The target is a DUF4435 domain-containing protein from Pseudomonadota, possibly a single domain of it.

Target sequence: MLLVEGQDDAHSIIALCEAHDLADGLFSFFVCDSVSKALAKLDFLISDAEPRTAVGIVVDADEAGTAARWDAIRSKPEIRRHYSLPPAPDAEGTIVPGTDVLPALGVWLMPDNVNPGMLEDFLLHLAPPDGIAAARDTVAGVRGQPWAPFRDVHHSKAVIHTWLAWQDEPGKPLGQSITSHALRPHTPIALSFTDWLKRLFNA

Starting binder, a nanobody (both chains are numbered sequentially): QVQLAESGGGLVQPGGSLRLSCSASGGWFSLYAMGWYRQAPGKQRELVASIAAFKPDKTNYADSVKGRFTISRDNVEKRVYLEMNNLKPEDTAVYYCNAKKGDDSYWGQGTQVTVSS

Predicted starting complex, target first:
Amino acid sequence: MLLVEGQDDAHSIIALCEAHDLADGLFSFFVCDSVSKALAKLDFLISDAEPRTAVGIVVDADEAGTAARWDAIRSKPEIRRHYSLPPAPDAEGTIVPGTDVLPALGVWLMPDNVNPGMLEDFLLHLAPPDGIAAARDTVAGVRGQPWAPFRDVHHSKAVIHTWLAWQDEPGKPLGQSITSHALRPHTPIALSFTDWLKRLFNA
Amino acid sequence: QVQLAESGGGLVQPGGSLRLSCSASGGWFSLYAMGWYRQAPGKQRELVASIAAFKPDKTNYADSVKGRFTISRDNVEKRVYLEMNNLKPEDTAVYYCNAKKGDDSYWGQGTQVTVSS
């Protein structure tokens, strides 16, 4: 089972899995709606009577960064009790082996296990750097205008949707944009992410 | 696109039980909200039960079947089920499996359920 924060995470991850020929049924999603709920669901799945070979979690590092998010994960009672997580996340995605009674545990901190940010920062790596730079300049150019009221926390969302507005069939959802290759699924970060999924779920 | 195949229909006496199954192929099953619809002769197709794509505990039922029917899904085997208990003559219809992804809707060919003495 793979725990994610939102439906955009699930749709984007599925589109990448399709592009990289991962078998459907390799794992199931659970959309948790928040980081707090994702960690609570993880503790439940670790202690659940139903056996699982692997459990993964994908959450944003956010502005506080990967070190703070990693420490929050490592400090969870069931995780601390049953697993020996490394002192820092693996840049290629973390996998801690399971036992006869415990699942293998996978952690991916969006965007890249190293830098602060969110899903949209991961997705910006799937577009040409010059196109993204132009989108960033455009967003910066309208910031503060009364007709551009997007909040600072939504900056990366504003950038990626500006880039997508310039693509064929503007306004496609993020998952469909990966499928159409407006967001390119075979970039190094996307390959690293799906390799982590394959290693975690034994593809 | 996703392809759907229903099974488990048949003739049953009032008060009896049936279990419908729908198998899915040709897509990521986890993407689809799944549902069962039914259509009696001369009537419009109506929703019987639905189950969410990413929250399999989020179910919805028509008032006429609440407490008698149960929808469930198996994302590993790519199946959705309808457990029908305490069947009544008014449950007689063709039952259709449905899968939804965004605005797209996909249908099976249907399975006949007949509740008769």
């Amino acid at each position: 089972m793979l725990l994610v924060e939102g439906q955009d995470d699930a749709h984007s991850i599925i589109a990448l899995c399709e592009a990289h020929d991962l078998a459907d049924g390799l794992f199931s999603f659970f959309v948790c709606d928040s980081v707090s709920k994702a960690l609570a669901k993880l503790d439940f799945l670790i202690s659940d009577a139903e056996p699982r070979t692997a459990v993964g979690i994908v959450v944003d590092a956010d502005e506080a960064g990967t070190a703070a998010r990693w420490d929050a994960i490592r400090s969870k009672p069931e995780i601390r009790r049953h697993y020996s997580l490394p002192p820092a996340p693996d840049a290629e995605g973390t996998i801690v082996p399971g036992t006869d009674v415990l699942p293998a545990l996978g952690v991916w901190l969006m965007p890249d296990n190293v830098n602060p940010g969110m899903l949209e920062d991961f997705l910006l790596h799937l577009a040409p750097p010059d196109g993204i730079a132009a989108a960033r300049d455009t967003v910066a150019g309208v910031r503060g205008q009364p007709w551009a009221p997007f909040r600072d926390v939504h900056h990366s969302k504003a950038v990626i949707h500006t880039w997508l507005a310039w693509q064929d069939e503007p306004g496609k959802p993020l998952g469909q944009s990966i499928t159409s290759h407006a967001l390119r699924p075979h970039t190094p970060i996307a390959l690293s992410f799906t390799d982590w999924l394959k290693r975690l779920f034994n593809a | 696109q996703v392809q759907l195949a229903e099974s488990g229909g048949g003739l049953v006496q009032p008060g009896g039980s049936l279990r419908l199954s729908c198998s899915a192929s040709g897509g990521w099953f986890s993407l689809y909200a799944m549902g069962w619809y039914r259509q009696a002769p001369g009537k419009q197709r109506e929703l019987v039960a639905s189950i969410a794509a990413f929250k399999p505990d989020k179910t919805n039922y028509a008032d006429s079947v609440k407490g008698r029917f149960t929808i469930s899904r198996d994302n590993v085997e790519k199946r959705v089920y309808l457990e029908m208990n305490n069947l009544k003559p008014e449950d007689t219809a063709v039952y259709y499996c449905n899968a939804k992804k965004g605005d797209d809707s996909y249908w099976g060919q249907g399975t006949q359920v007949t509740v008769s003495s």

All structures and effects described here were computed, and none was measured in an experiment.

## Round 1: S30Y

S30, in the binder's CDR1, only grazed target S28 and F29, and was changed to tyrosine. The modelled interface deteriorated, and the starting design remained the baseline. No reliable pose emerged, perhaps because the ring was too bulky to fit beside this target strand.

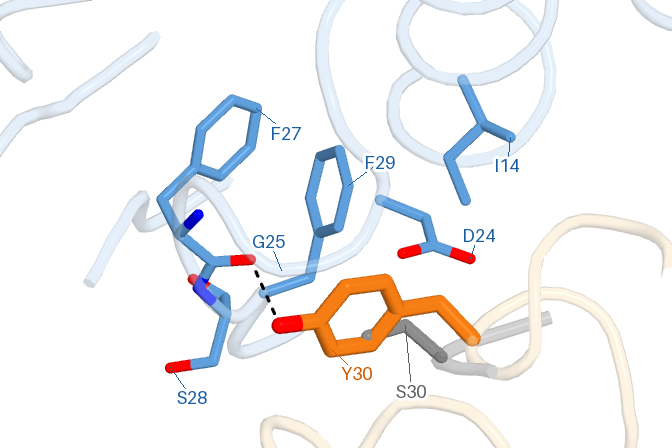
S30Y near target S28 and F29, with the old side chain gray, the new one orange and target residues blue. In every panel, a dashed line is a polar contact in that particular model; the text goes by what most predictions agree on, which may be fewer bonds.

## Round 2: K101E

K101 in CDR3 had no lasting contact with the target, and this mutation reversed its charge. The variant was expected to be a stronger binder and became the baseline. E101 made no lasting contact either, so direct interactions did not explain the gain.

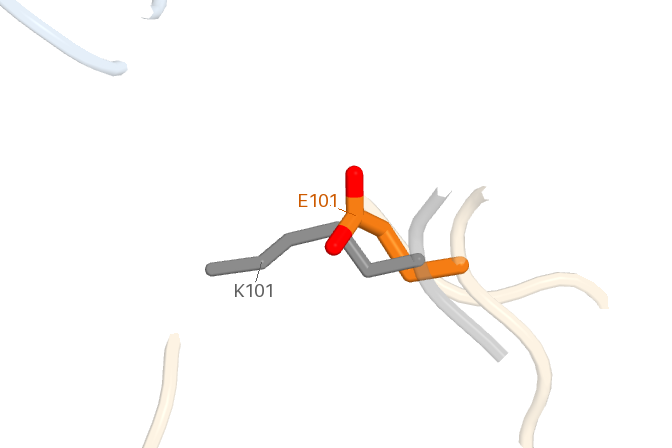
K101E, with no target residue close enough to draw.

## Round 3: L31F

Phenylalanine replaced L31, a CDR1 residue resting on I14 in a target helix. The modelled interface deteriorated sharply, and leucine stayed. The variant could not be placed with confidence, suggesting that the space beside I14 suited a branched chain better than a larger, rigid ring.

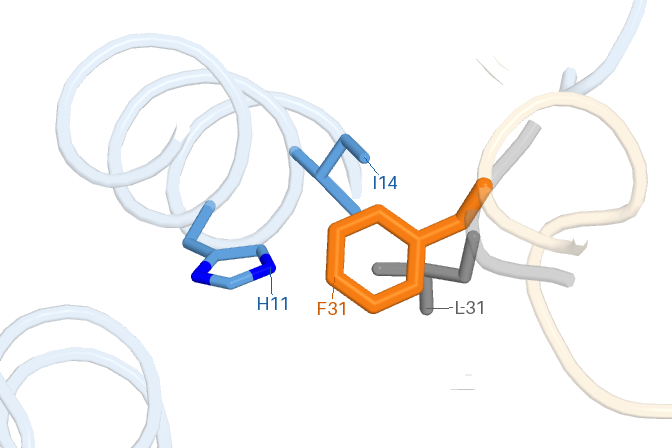
L31F beside target H11 and I14.

## Round 4: W28F

W28 in CDR1 lay across target helix residues I14, C17 and E18 and loop residues L22, A23 and D24. With phenylalanine in its place, the design was expected to be a much weaker binder and was discarded. Its pose was uncertain, possibly because a single ring covered too little of this broad patch.

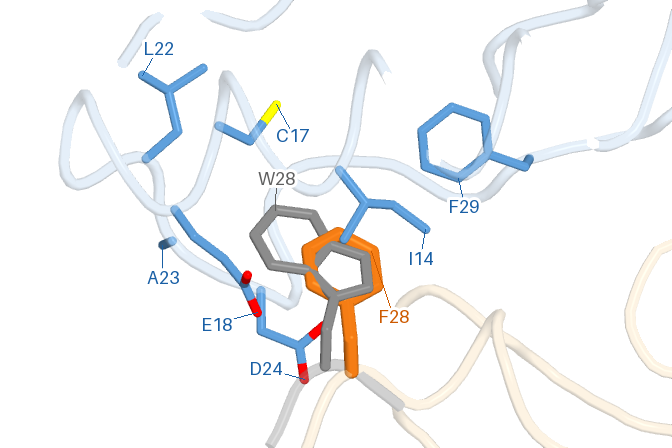
W28F among target I14, C17, E18 and L22 to D24.

## Round 5: F54A

This mutation trimmed F54 in CDR2 to alanine. The ring had packed between the target's helix (Q7, A10, H11, I14) and strand (F29, V31), while its backbone hydrogen-bonded to that of V31. The modelled interface became far worse, so the baseline held. No dependable pose was found, probably because a methyl group left this largely nonpolar pocket unfilled.

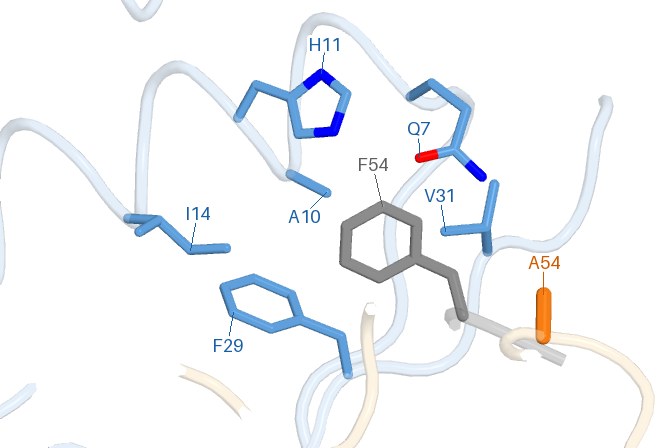
F54A amid target Q7, A10, H11, I14, F29 and V31.

## Round 6: K55R

K55 in CDR2, which formed a salt bridge with target D33, became arginine. The modelled interface improved, and the mutation was carried forward. R55 kept the bridge, packed against target F30 and hydrogen-bonded to the backbone of V31. The backbone of binder F29 also gained a hydrogen bond to target D24. Arginine's flat, charged tip probably helped by offering both a packing surface and extra hydrogen-bond donors.

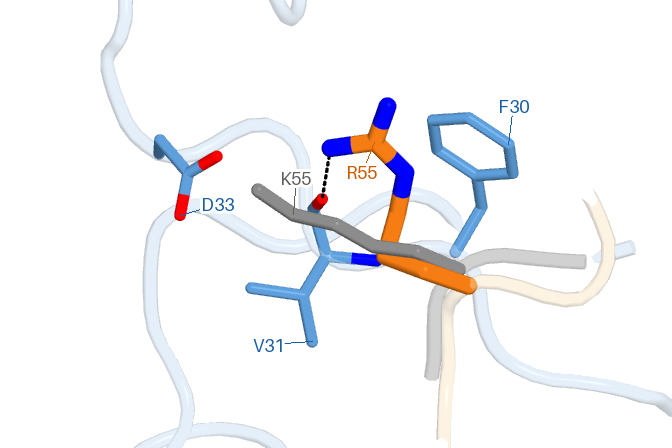
K55R with target F30, V31 and D33.

## Round 7: W28Y

Binder W28, still spanning the target patch from I14 to D24, was exchanged for tyrosine. The result was expected to be a weaker binder, and tryptophan was retained. Y28 reached I14, E18 and D24 but lost C17, L22 and A23. Together with W28F, this suggested that the site needed tryptophan's breadth as well as its aromatic character.

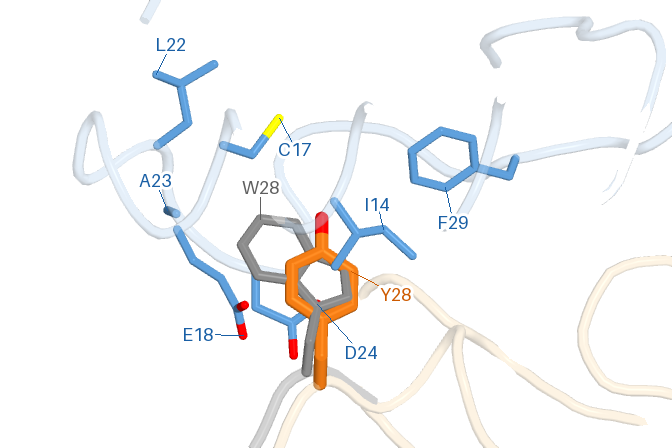
W28Y against target I14, C17, E18 and L22 to D24.

## Round 8: S30D

Aspartate replaced binder S30, which now brushed target I14 and F29. The modelled interface improved, giving a new baseline. D30 packed against target F29 and hydrogen-bonded to its backbone. Binder W28 gained target F27 and F29 while losing A23, and the bond from binder F29 to target D24 disappeared. A short acceptor side chain probably suited the exposed strand backbone in a way that tyrosine had not.

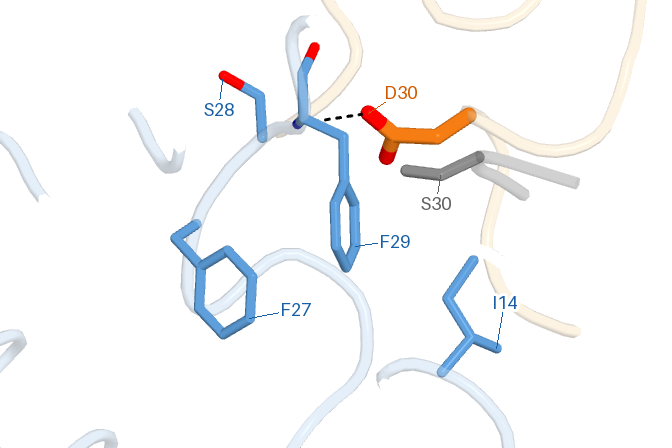
S30D alongside target F27, S28 and F29.

## Round 9: F29L

The binder's own F29, in CDR1, had no persistent target contact and was mutated to leucine. This design was expected to be a much stronger binder and took over as the baseline. L29 also stayed clear of the target, but framework residue V76 now packed on target F27. The smaller side chain may have let CDR1 and the neighboring framework settle differently, although the contacts alone did not account for so large a gain.

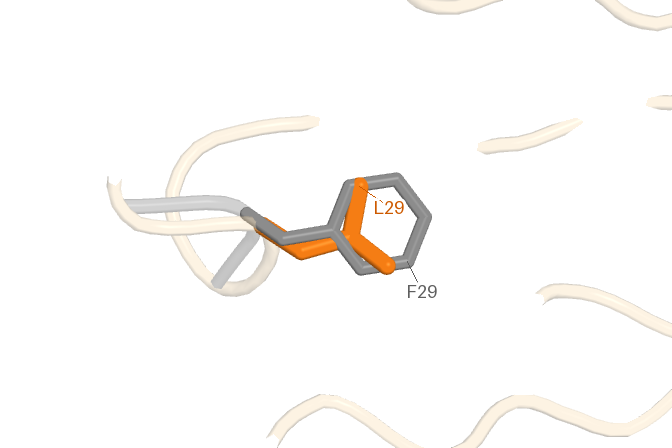
Binder mutation F29L, with no target residue within drawing range.

## Round 10: D57S

D57 in CDR2 lay against target F30 and was changed to serine. A large deterioration of the modelled interface followed, and aspartate was kept. S57 had no stable target contact. The lost packing probably contributed, and the carboxylate may also have supported the shape of the loop.

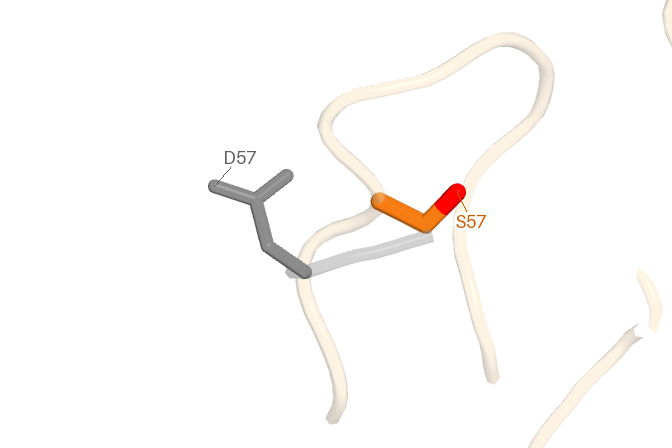
D57S, with the old binder laid onto the new pose and no target residue near enough to draw.

## Round 11: G26S

G26 in CDR1, in marginal contact with target D24, became serine. The variant was expected to be a weaker binder and was not adopted. S26 still only skimmed D24, while binder W28 gained target G25 and binder D30 gained target S28. These additions did not explain the decline, which may have reflected a loss of glycine's backbone freedom.

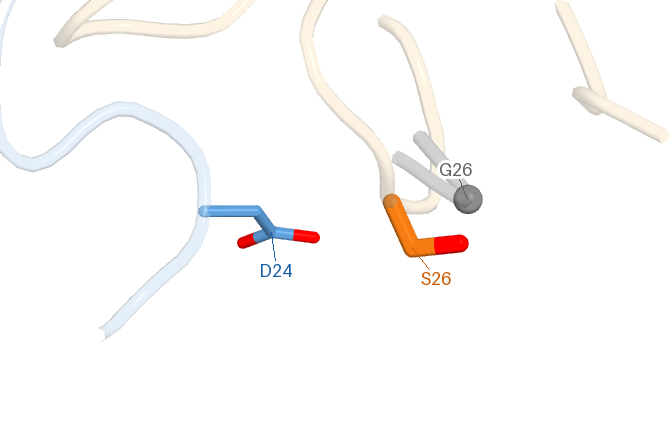
G26S next to target D24.

## Round 12: F54Q

Glutamine was substituted for binder F54, which still filled the pocket between the target's helix and strand. The modelled interface deteriorated severely, leaving the baseline in place. There was no convincing pose. A flexible, polar amide was presumably a poor partner for target A10, I14, F29 and V31.

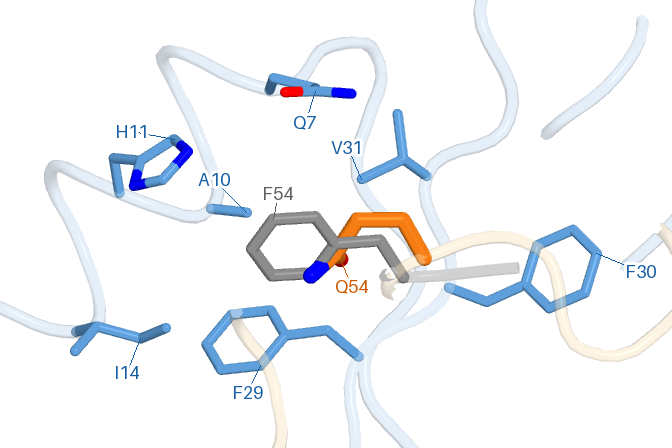
F54Q laid onto the earlier design's pose, near target Q7, A10, H11, I14 and F29 to V31.

## Round 13: F54L

The same binder ring, with its contacts to target Q7, A10, H11, I14, F29 and V31, was replaced by leucine. The design was expected to be a weaker binder and was set aside. L54 preserved the backbone bond to V31 and much of the packing but no longer reached H11 or I14. Binder R55 also shifted from target F30 to V31. Leucine seemed suitably nonpolar but too small to span the pocket.

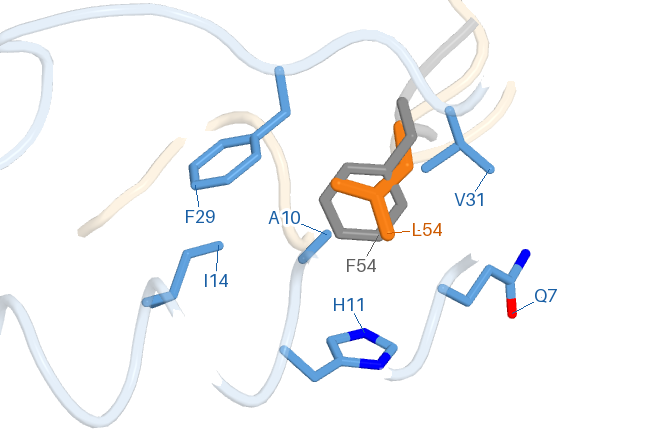
F54L between target Q7, A10, H11 and I14 and strand residues F29 and V31.

## Round 14: F54W

Binder F54, bridging the target's helix and strand, was enlarged to tryptophan. The modelled interface was essentially unchanged, and phenylalanine remained in the baseline. W54 reproduced the packing contacts and the backbone bond, and binder W28 picked up target G25. The pocket apparently accepted a larger aromatic group without rewarding the extra bulk.

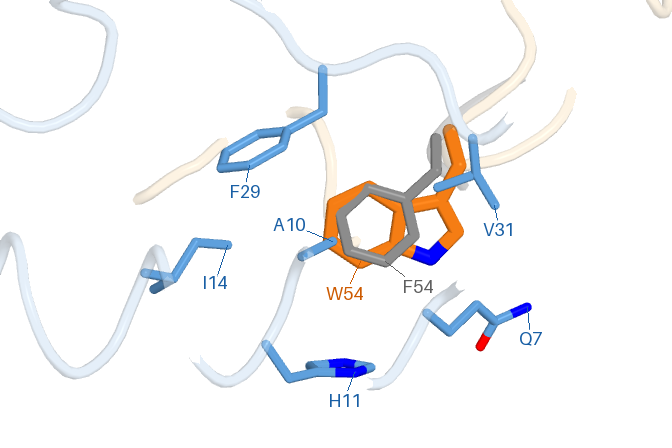
F54W surrounded by target Q7, A10, H11, I14, F29 and V31.

## Round 15: F54G

Glycine at binder position 54 removed the entire side chain that had occupied this pocket. The variant was expected to be a far weaker binder and was dropped. Only the backbone bond to target V31 survived at this position. Elsewhere, binder W28 gained target A23, L31 gained target H11, and the backbone of A53 bonded to target Q7. These contacts apparently could not make up for the missing ring.

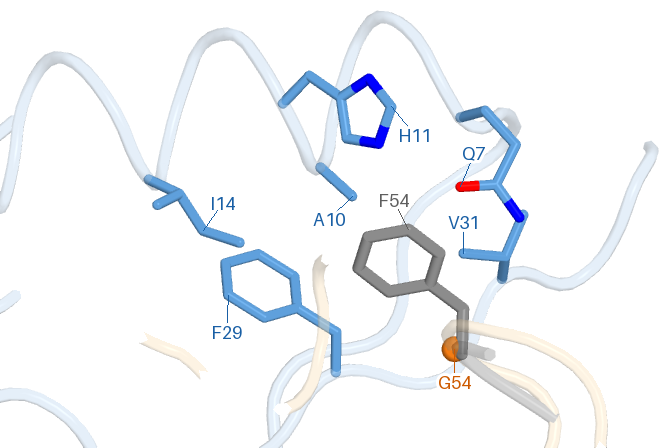
F54G with target Q7, A10, H11, I14, F29 and V31.

## Round 16: R55I

Binder R55, which packed on target F30 and paired with D33, was changed to isoleucine. The modelled interface deteriorated, so arginine stayed. I55 lost both interactions and made only glancing contact with target V31. A short, uncharged side chain probably lacked both the reach and the charge that this site favored.

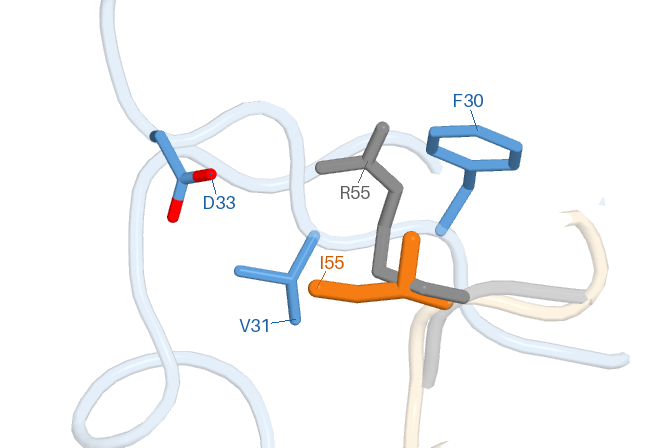
R55I near target F30, V31 and D33.

## The resulting design

The best design was the baseline set in round 9, carrying F29L, S30D, K55R and K101E. It had a confidently modelled interface and was expected to be a much stronger binder than the starting nanobody.

Final sequence: QVQLAESGGGLVQPGGSLRLSCSASGGWLDLYAMGWYRQAPGKQRELVASIAAFRPDKTNYADSVKGRFTISRDNVEKRVYLEMNNLKPEDTAVYYCNAKEGDDSYWGQGTQVTVSS

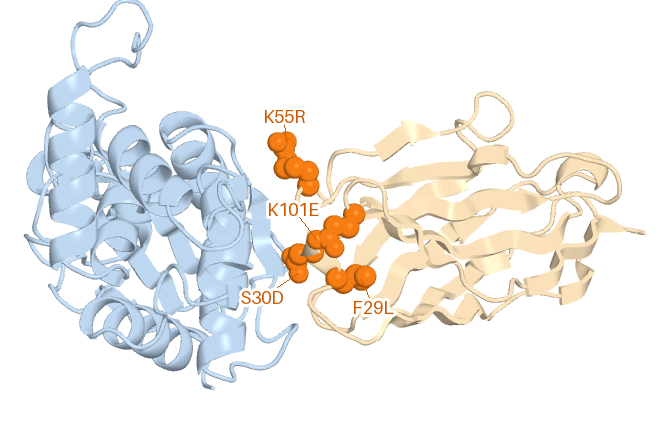
The whole final complex, with the target pale blue, the binder pale orange and the side chains that differ from the start as orange spheres.

## What the target asked of a binder

The predictions favored two large aromatic anchors on the binder. Position 28 needed tryptophan, which finally covered target I14, C17, D24, F27 and F29. Position 54 needed phenylalanine or tryptophan in the pocket between helix and strand, accompanied by a backbone bond to target V31. Leucine at 31 added packing on target I14.

Along the target strand, the models preferred aspartate at binder position 30 for the backbone of F29, arginine at 55 for F30 and D33, and aspartate at 57, which joined binder P56 against F30. Binder G27 and K78 engaged target D24, and V76 packed on target F27, though these positions were not varied. Leucine at 29 and glutamate at 101 were favored without steady target contact.

The predictions argued against shrinking either anchor, placing a polar amide at 54, introducing bulky rings at 30 or 31, trading the positive charge at 55 for a short nonpolar chain, and putting serine at 26 or 57.